# Side-chain substitutions in a minibinder against an Acinetobacter nucleotidyltransferase

The target is a nucleotidyltransferase from Acinetobacter, possibly a single domain of it.

Target sequence: MIPEFNMAGVIPPIRPEEPGHSPDRSPYITDIKSVVTRFATTPARIDILKGFLSYRKSFYDLGVIEGFQWIDGSFCQDIENIEYRDPDDIDVVTFYYIPQFETKSDKSFIDAFLNLLDSDYTKPLFKVDAYGMQLGTTFSPATVKQLSYWYSMWSHRKSDNIWKGFVQVPLSPEADQQANIFLNEIKIKEDKQ

Starting binder sequence: MEDLSDDEEEFAIKFLESIRDRARDKDSGFSKAQEKRLLRQLANVFGVDYDEIFDAYKEVRSE

Structure prediction before any mutation:
Amino acid sequence: MIPEFNMAGVIPPIRPEEPGHSPDRSPYITDIKSVVTRFATTPARIDILKGFLSYRKSFYDLGVIEGFQWIDGSFCQDIENIEYRDPDDIDVVTFYYIPQFETKSDKSFIDAFLNLLDSDYTKPLFKVDAYGMQLGTTFSPATVKQLSYWYSMWSHRKSDNIWKGFVQVPLSPEADQQANIFLNEIKIKEDKQ
Amino acid sequence: MEDLSDDEEEFAIKFLESIRDRARDKDSGFSKAQEKRLLRQLANVFGVDYDEIFDAYKEVRSE
């Protein structure tokens, strides 16, 4: 379960009521339906979530179905109440395994997959600021450095470096089908302004 | 890319070939800045130093 926003408008870095050394801390592991339920609170956020689900489906269509994502950015903050604006996109690092079937030498697969790692492509198409990290690679000092970079970068709010949490969600085609149904059923009462 | 397995290296080289093809396609609108960002992303994705990716890319481009 994703903790509520704290007084600073961020997800707390450690579960409330837990001691400072608790392993129960960010990133908070949850499922895609919980992400949708928690964050589908405005029309702008619903649009971003629809883009995010389409982005995830693009991986599934390529046979990339194993792994997880870290999500962050102003989307994971109470930005409407802190900065009086809508979030513009969602920040995503996709941690993926190479597909289980034979797709990795196909030029069309490679070209499509590279697009999903390219924020210049994914921002306008999906409202996703996209990054990636391959799982199952040789564990090395460089892998440690890169993982530490993402954890450190996403543990602090950009504007003031306040310590915060972020969210982890698995890739799951079946779970996404349920989340899409739920997202399409959400009715936010529109005040036409 | 000294620490990558044969499969990882083959996969990385396929990405480098894709970037090379975009750079050669005059209709792509692909800039030098985008090229550099994608090379950086590949280094990050595979957990290798940028210089290793760039050296491999130079070989791919020299074909």

All structures and outcomes here come from computation, not from measurement.

## 1. Q34R

Q34R, in the binder's second helix, is predicted to bind better than the starting design. Gln34 only grazes the target's Asp120, whereas Arg34 rests against it and forms a salt bridge with neighboring Asp118. A long, positive side chain probably suits this acidic loop, even though the binder's Arg22 gives up its own bridge to Asp118. The substitution is carried forward.

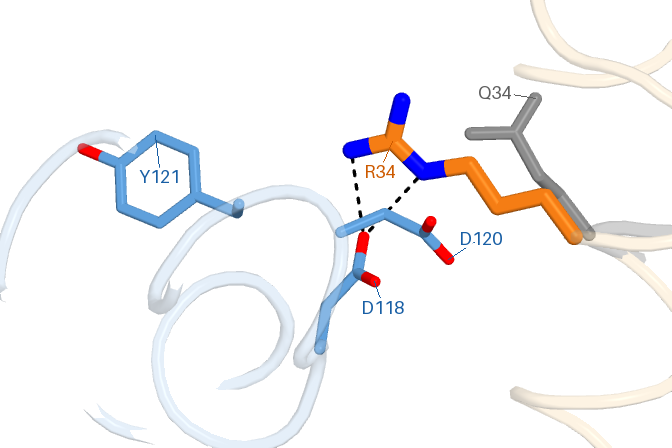
Q34R, with the old side chain in gray, the new one in orange and the target's Asp118, Asp120 and Tyr121 in blue. Throughout, dashed lines are the polar contacts of just the one model drawn; the text goes by what most predictions agree on, which may be fewer bonds.

## 2. R22H

With R22H in the first helix, the design is predicted to bind far worse than the best design so far. Arg22 lies against the target's Leu114 and hydrogen-bonds to Asn115 and the backbone of Asp111. Histidine, apparently too short for these interactions, only brushes Asp111. Arg22 stays.

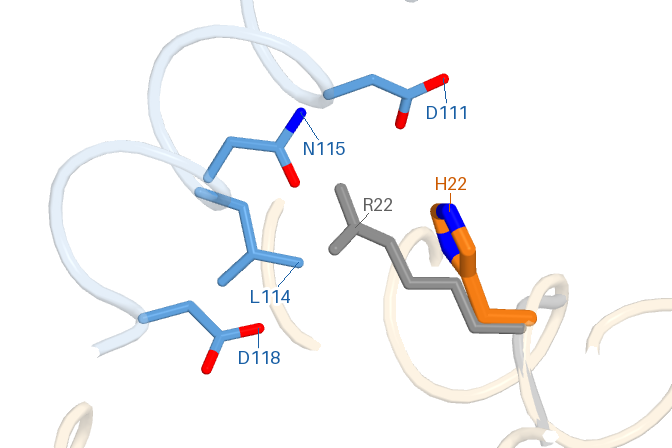
R22H beside the target's Asp111, Leu114, Asn115 and Asp118.

## 3. F11W

F11W, also in the first helix, leaves predicted binding about the same. Tryptophan keeps the phenylalanine's contacts with the target's Ile98, Phe109 and Ile110, but trades Phe101 and Gln134 for Thr103 and Lys104. The binder's Asp7 and Glu10 also gain salt bridges to Lys104. Either ring seems to cover this largely hydrophobic patch, and Phe11 is retained.

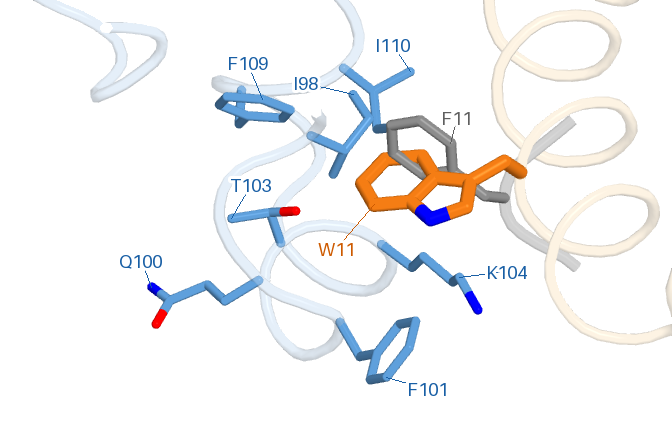
F11W among target residues including Ile98, Lys104, Phe109 and Ile110.

## 4. L38Y

Predicted binding is much worse with L38Y in the second helix. Like leucine, tyrosine touches the target's Leu114 and Asp118, and it adds a hydrogen bond to Asp118. However, the binder's Phe11, Arg34 and Gln41 lose contacts with the target's Gln134, Asp120 and Ala130, respectively. The bulkier ring may disturb how the binder sits, and it is not kept.

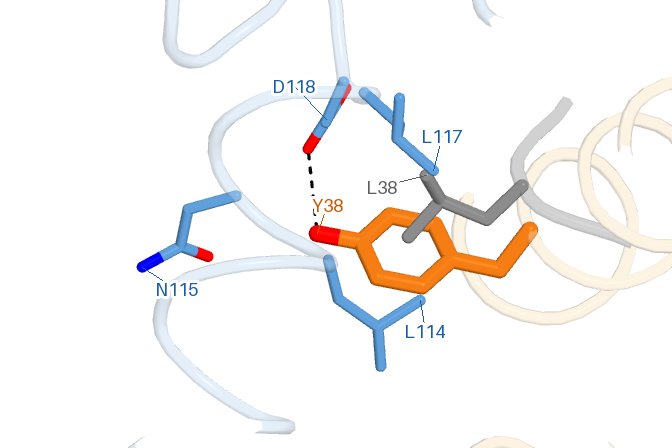
L38Y with the target's Leu114, Asn115, Leu117 and Asp118.

## 5. R22V

The first-helix substitution R22V is predicted to bind far worse. Valine makes no lasting contact, forfeiting arginine's hold on the target's Asp111, Leu114 and Asn115, and the binder's Glu8 and Gln41 lose hydrogen bonds to the target backbone. Together with R22H, this suggests that the position needs arginine's reach and hydrogen-bond donors. Arg22 remains.

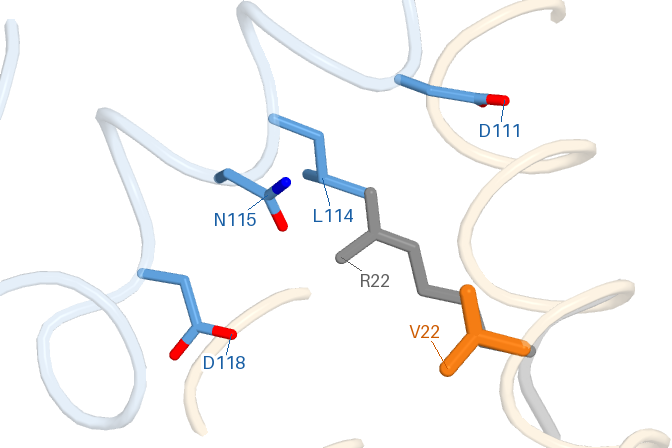
R22V near the target's Asp111, Leu114, Asn115 and Asp118.

## 6. V45Q

V45Q, in the second helix, gives a design predicted to bind worse. Val45 nestles against the target's Tyr96, Leu117 and Gly132. Glutamine keeps the backbone hydrogen bond to the target's Gln134 and adds a bond to Tyr96, but leaves Leu117 and Gly132. The binder's Gln41 also loses its bonds to the backbone of Leu117 and Ala130, so a longer, polar side chain may disrupt its neighbors. Val45 is kept.

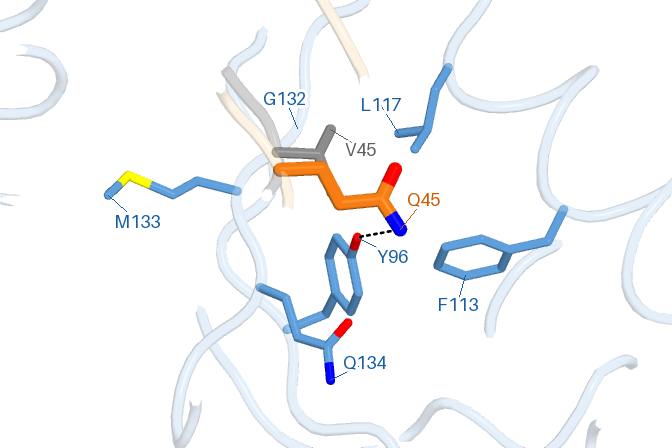
V45Q with target residues including Tyr96, Leu117, Gly132 and Gln134.

## 7. E8D

The design with E8D in the first helix is predicted to bind better. Glu8 touches the target's Thr137 and hydrogen-bonds to the backbone of Thr138, while the shorter Asp8 bonds to Gln134 on a target strand. The charge is unchanged, so the gain plausibly comes from geometry or reduced flexibility. Although the binder's Gln41 loses its bond to the target's Gly132, this becomes the best design so far.

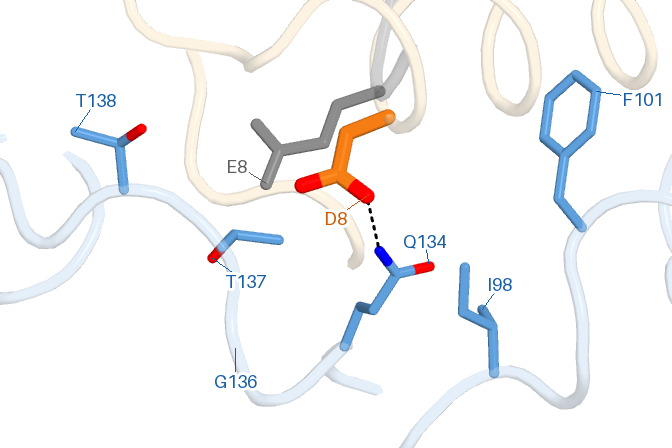
E8D and nearby target residues, including Gln134, Thr137 and Thr138.

## 8. F54V

F54V, in the third helix, makes essentially no difference to predicted binding. Neither side chain has a persistent contact with the target, which probably explains the tolerance. The substitution is not adopted.

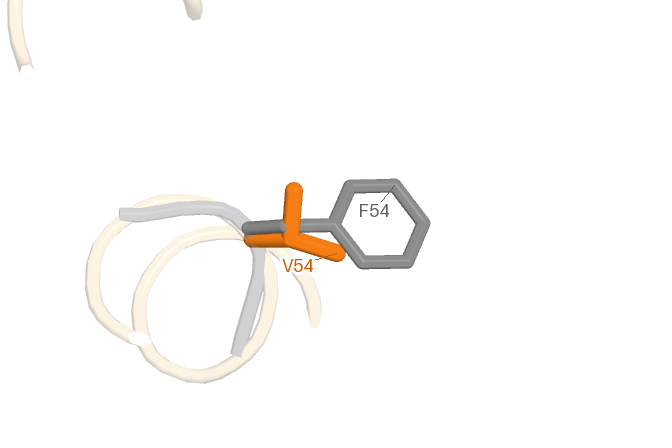
F54V, with no target residue close enough to draw.

## 9. F15Y

F15Y in the first helix is predicted to bind much worse. Both rings meet the target's Ile110, Phe113 and Leu114, and the only lost contact is between the binder's Val45 and the target's Tyr96. The contacts hardly explain so large a drop, though placing a hydroxyl against a nonpolar surface may be costly. Tyrosine is set aside.

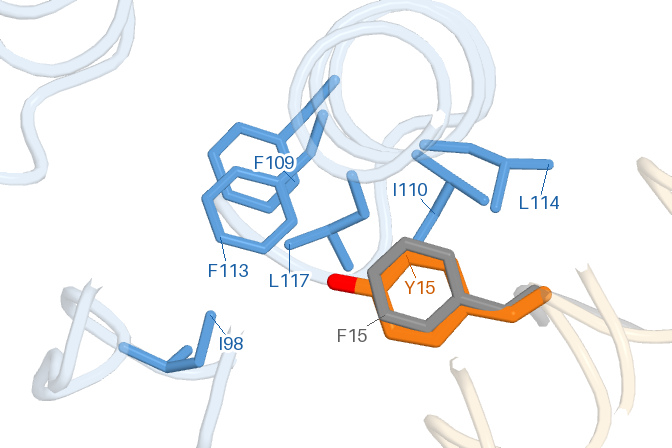
F15Y facing target residues including Ile110, Phe113 and Leu114.

## 10. F15L

At the same position, F15L is predicted to bind better. Leucine keeps the contact with the target's Leu114 but no longer reaches Ile110 or Phe113, so the contacts alone do not account for the gain. A smaller, wholly nonpolar side chain may fit more comfortably against this target helix. F15L joins Q34R and E8D in the best design so far.

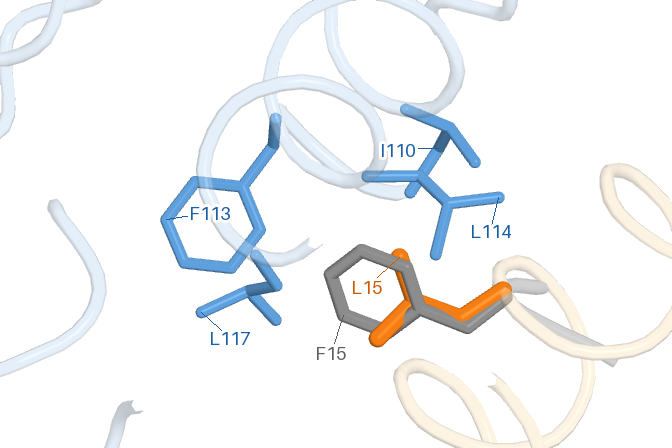
F15L with the target's Ile110, Phe113, Leu114 and Leu117.

## 11. V45A

Predicted binding holds roughly level with V45A in the second helix. Alanine loses valine's packing against the target's Tyr96, Leu117 and Gly132 but preserves the backbone hydrogen bond to Gln134. That packing therefore seems dispensable, and glutamine's penalty more likely reflects its size or polarity. Val45 stays.

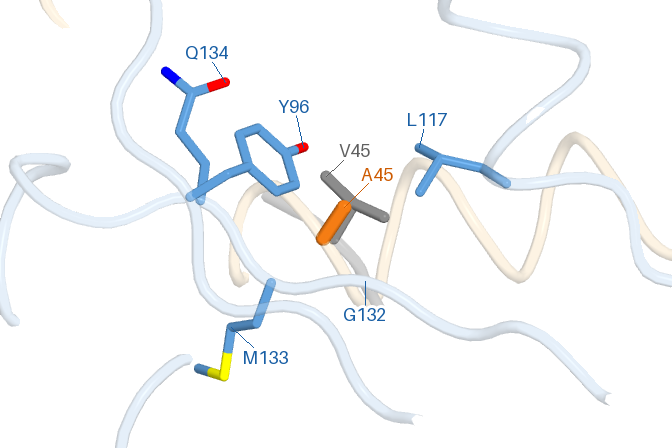
V45A beside the target's Tyr96, Leu117, Gly132, Met133 and Gln134.

## 12. L42A

With L42A in the second helix, the design is predicted to bind far worse. Leu42 only skims the target's Leu114 and Leu117, and alanine maintains no contact. The binder's Val45 also comes away from the target's Tyr96 and Gly132, but V45A tolerates that loss. The contacts thus leave the drop largely unexplained; leucine may support the binder's own helix packing. It is retained.

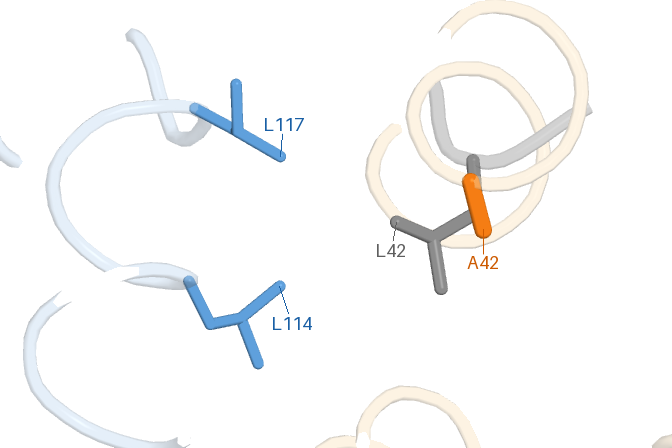
L42A opposite the target's Leu114 and Leu117.

## 13. E2R

E2R, in the binder's N-terminal loop, is predicted to bind about as well as the best design so far. Neither glutamate nor arginine engages the target consistently, so the charge reversal is probably too remote to matter. Glu2 remains.

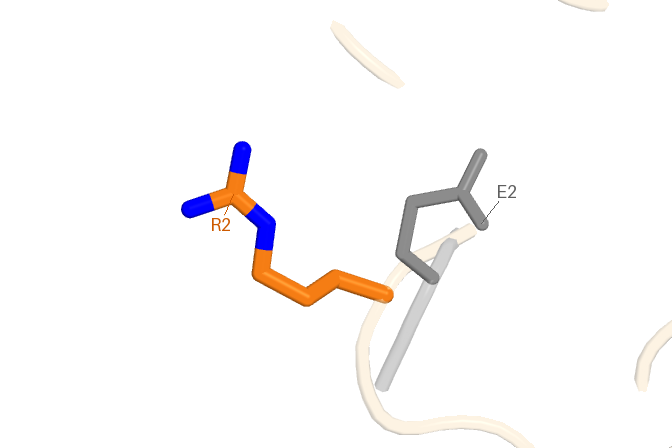
E2R, with no target residue near enough to be shown.

## 14. K14A

The first-helix substitution K14A leaves predicted binding essentially unchanged. Alanine touches the target's Ile110 as lysine does, suggesting that the charged tip contributes little. The substitution is not carried forward.

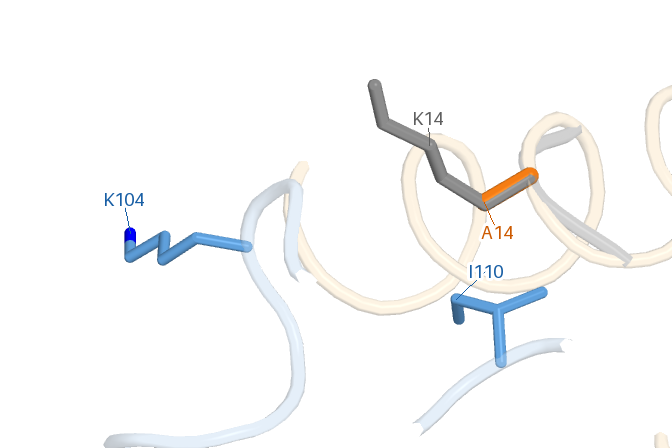
K14A with the target's Lys104 and Ile110.

## 15. D3Y

D3Y, in the N-terminal loop, is about neutral for predicted binding. Both residues hydrogen-bond through their backbone to the target's Thr138, and tyrosine also lies against Thr138, Ser140 and Pro141. This extra contact brings no evident benefit, perhaps because the binder's loop is flexible. Asp3 is kept.

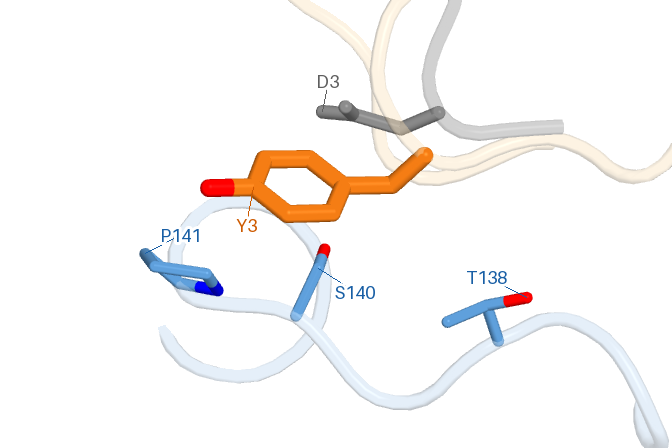
D3Y alongside the target's Thr138, Ser140 and Pro141.

## 16. D7E

With D7E in the first helix, predicted binding is much the same. Aspartate and glutamate each rest against the target's Lys104 and form a salt bridge with it. The flexible lysine can presumably accommodate either length, and Asp7 stays.

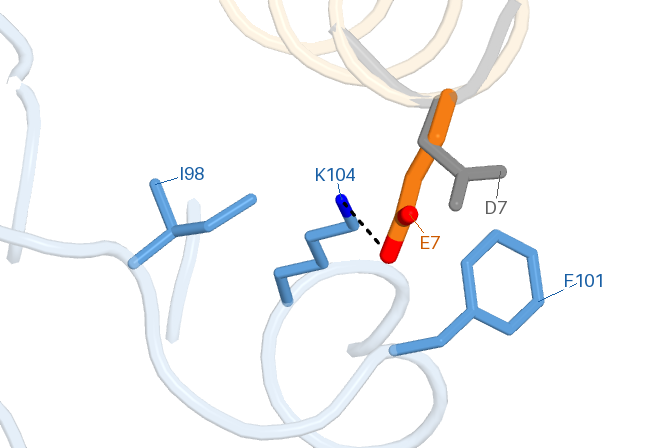
D7E near the target's Ile98, Phe101 and Lys104.

## The best design overall

The best design combines Q34R, E8D and F15L, and is predicted to bind far better than the starting design, with a confidently modelled interface.

Final binder sequence: MEDLSDDDEEFAIKLLESIRDRARDKDSGFSKAREKRLLRQLANVFGVDYDEIFDAYKEVRSE

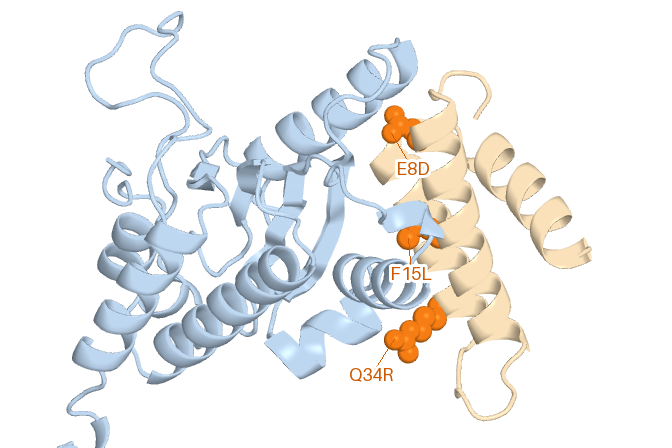
The whole final complex, with the target in pale blue, the binder in pale orange and the side chains changed by E8D, F15L and Q34R as orange spheres.

## What this target wants from a binder

The predictions favor a nonpolar center of carefully sized side chains. Binder position 11 takes phenylalanine or tryptophan against the target's Ile98, Phe109 and Ile110. Leucine is the best residue tried at binder positions 15, 38 and 42, around the target's Leu114, even where direct contact is light.

Around this center, they favor arginine at binder position 22, reaching the target's Asp111 and Asn115, and at 34, facing Asp118 and Asp120. A short acid at binder position 8 suits the target's Gln134, which also bonds to the backbone of binder position 45, where valine or alanine serves. The binder's Arg37 and Gln41 supply further polar contacts, though no substitution tests them.

The predictions argue against tyrosine at binder positions 15 and 38, glutamine at 45, and shortening Arg22 or Leu42. The substitutions tried at 2, 3, 7, 14 and 54 change little. At 38 and 45, a new hydrogen bond appears not to be worth the existing contacts it displaces.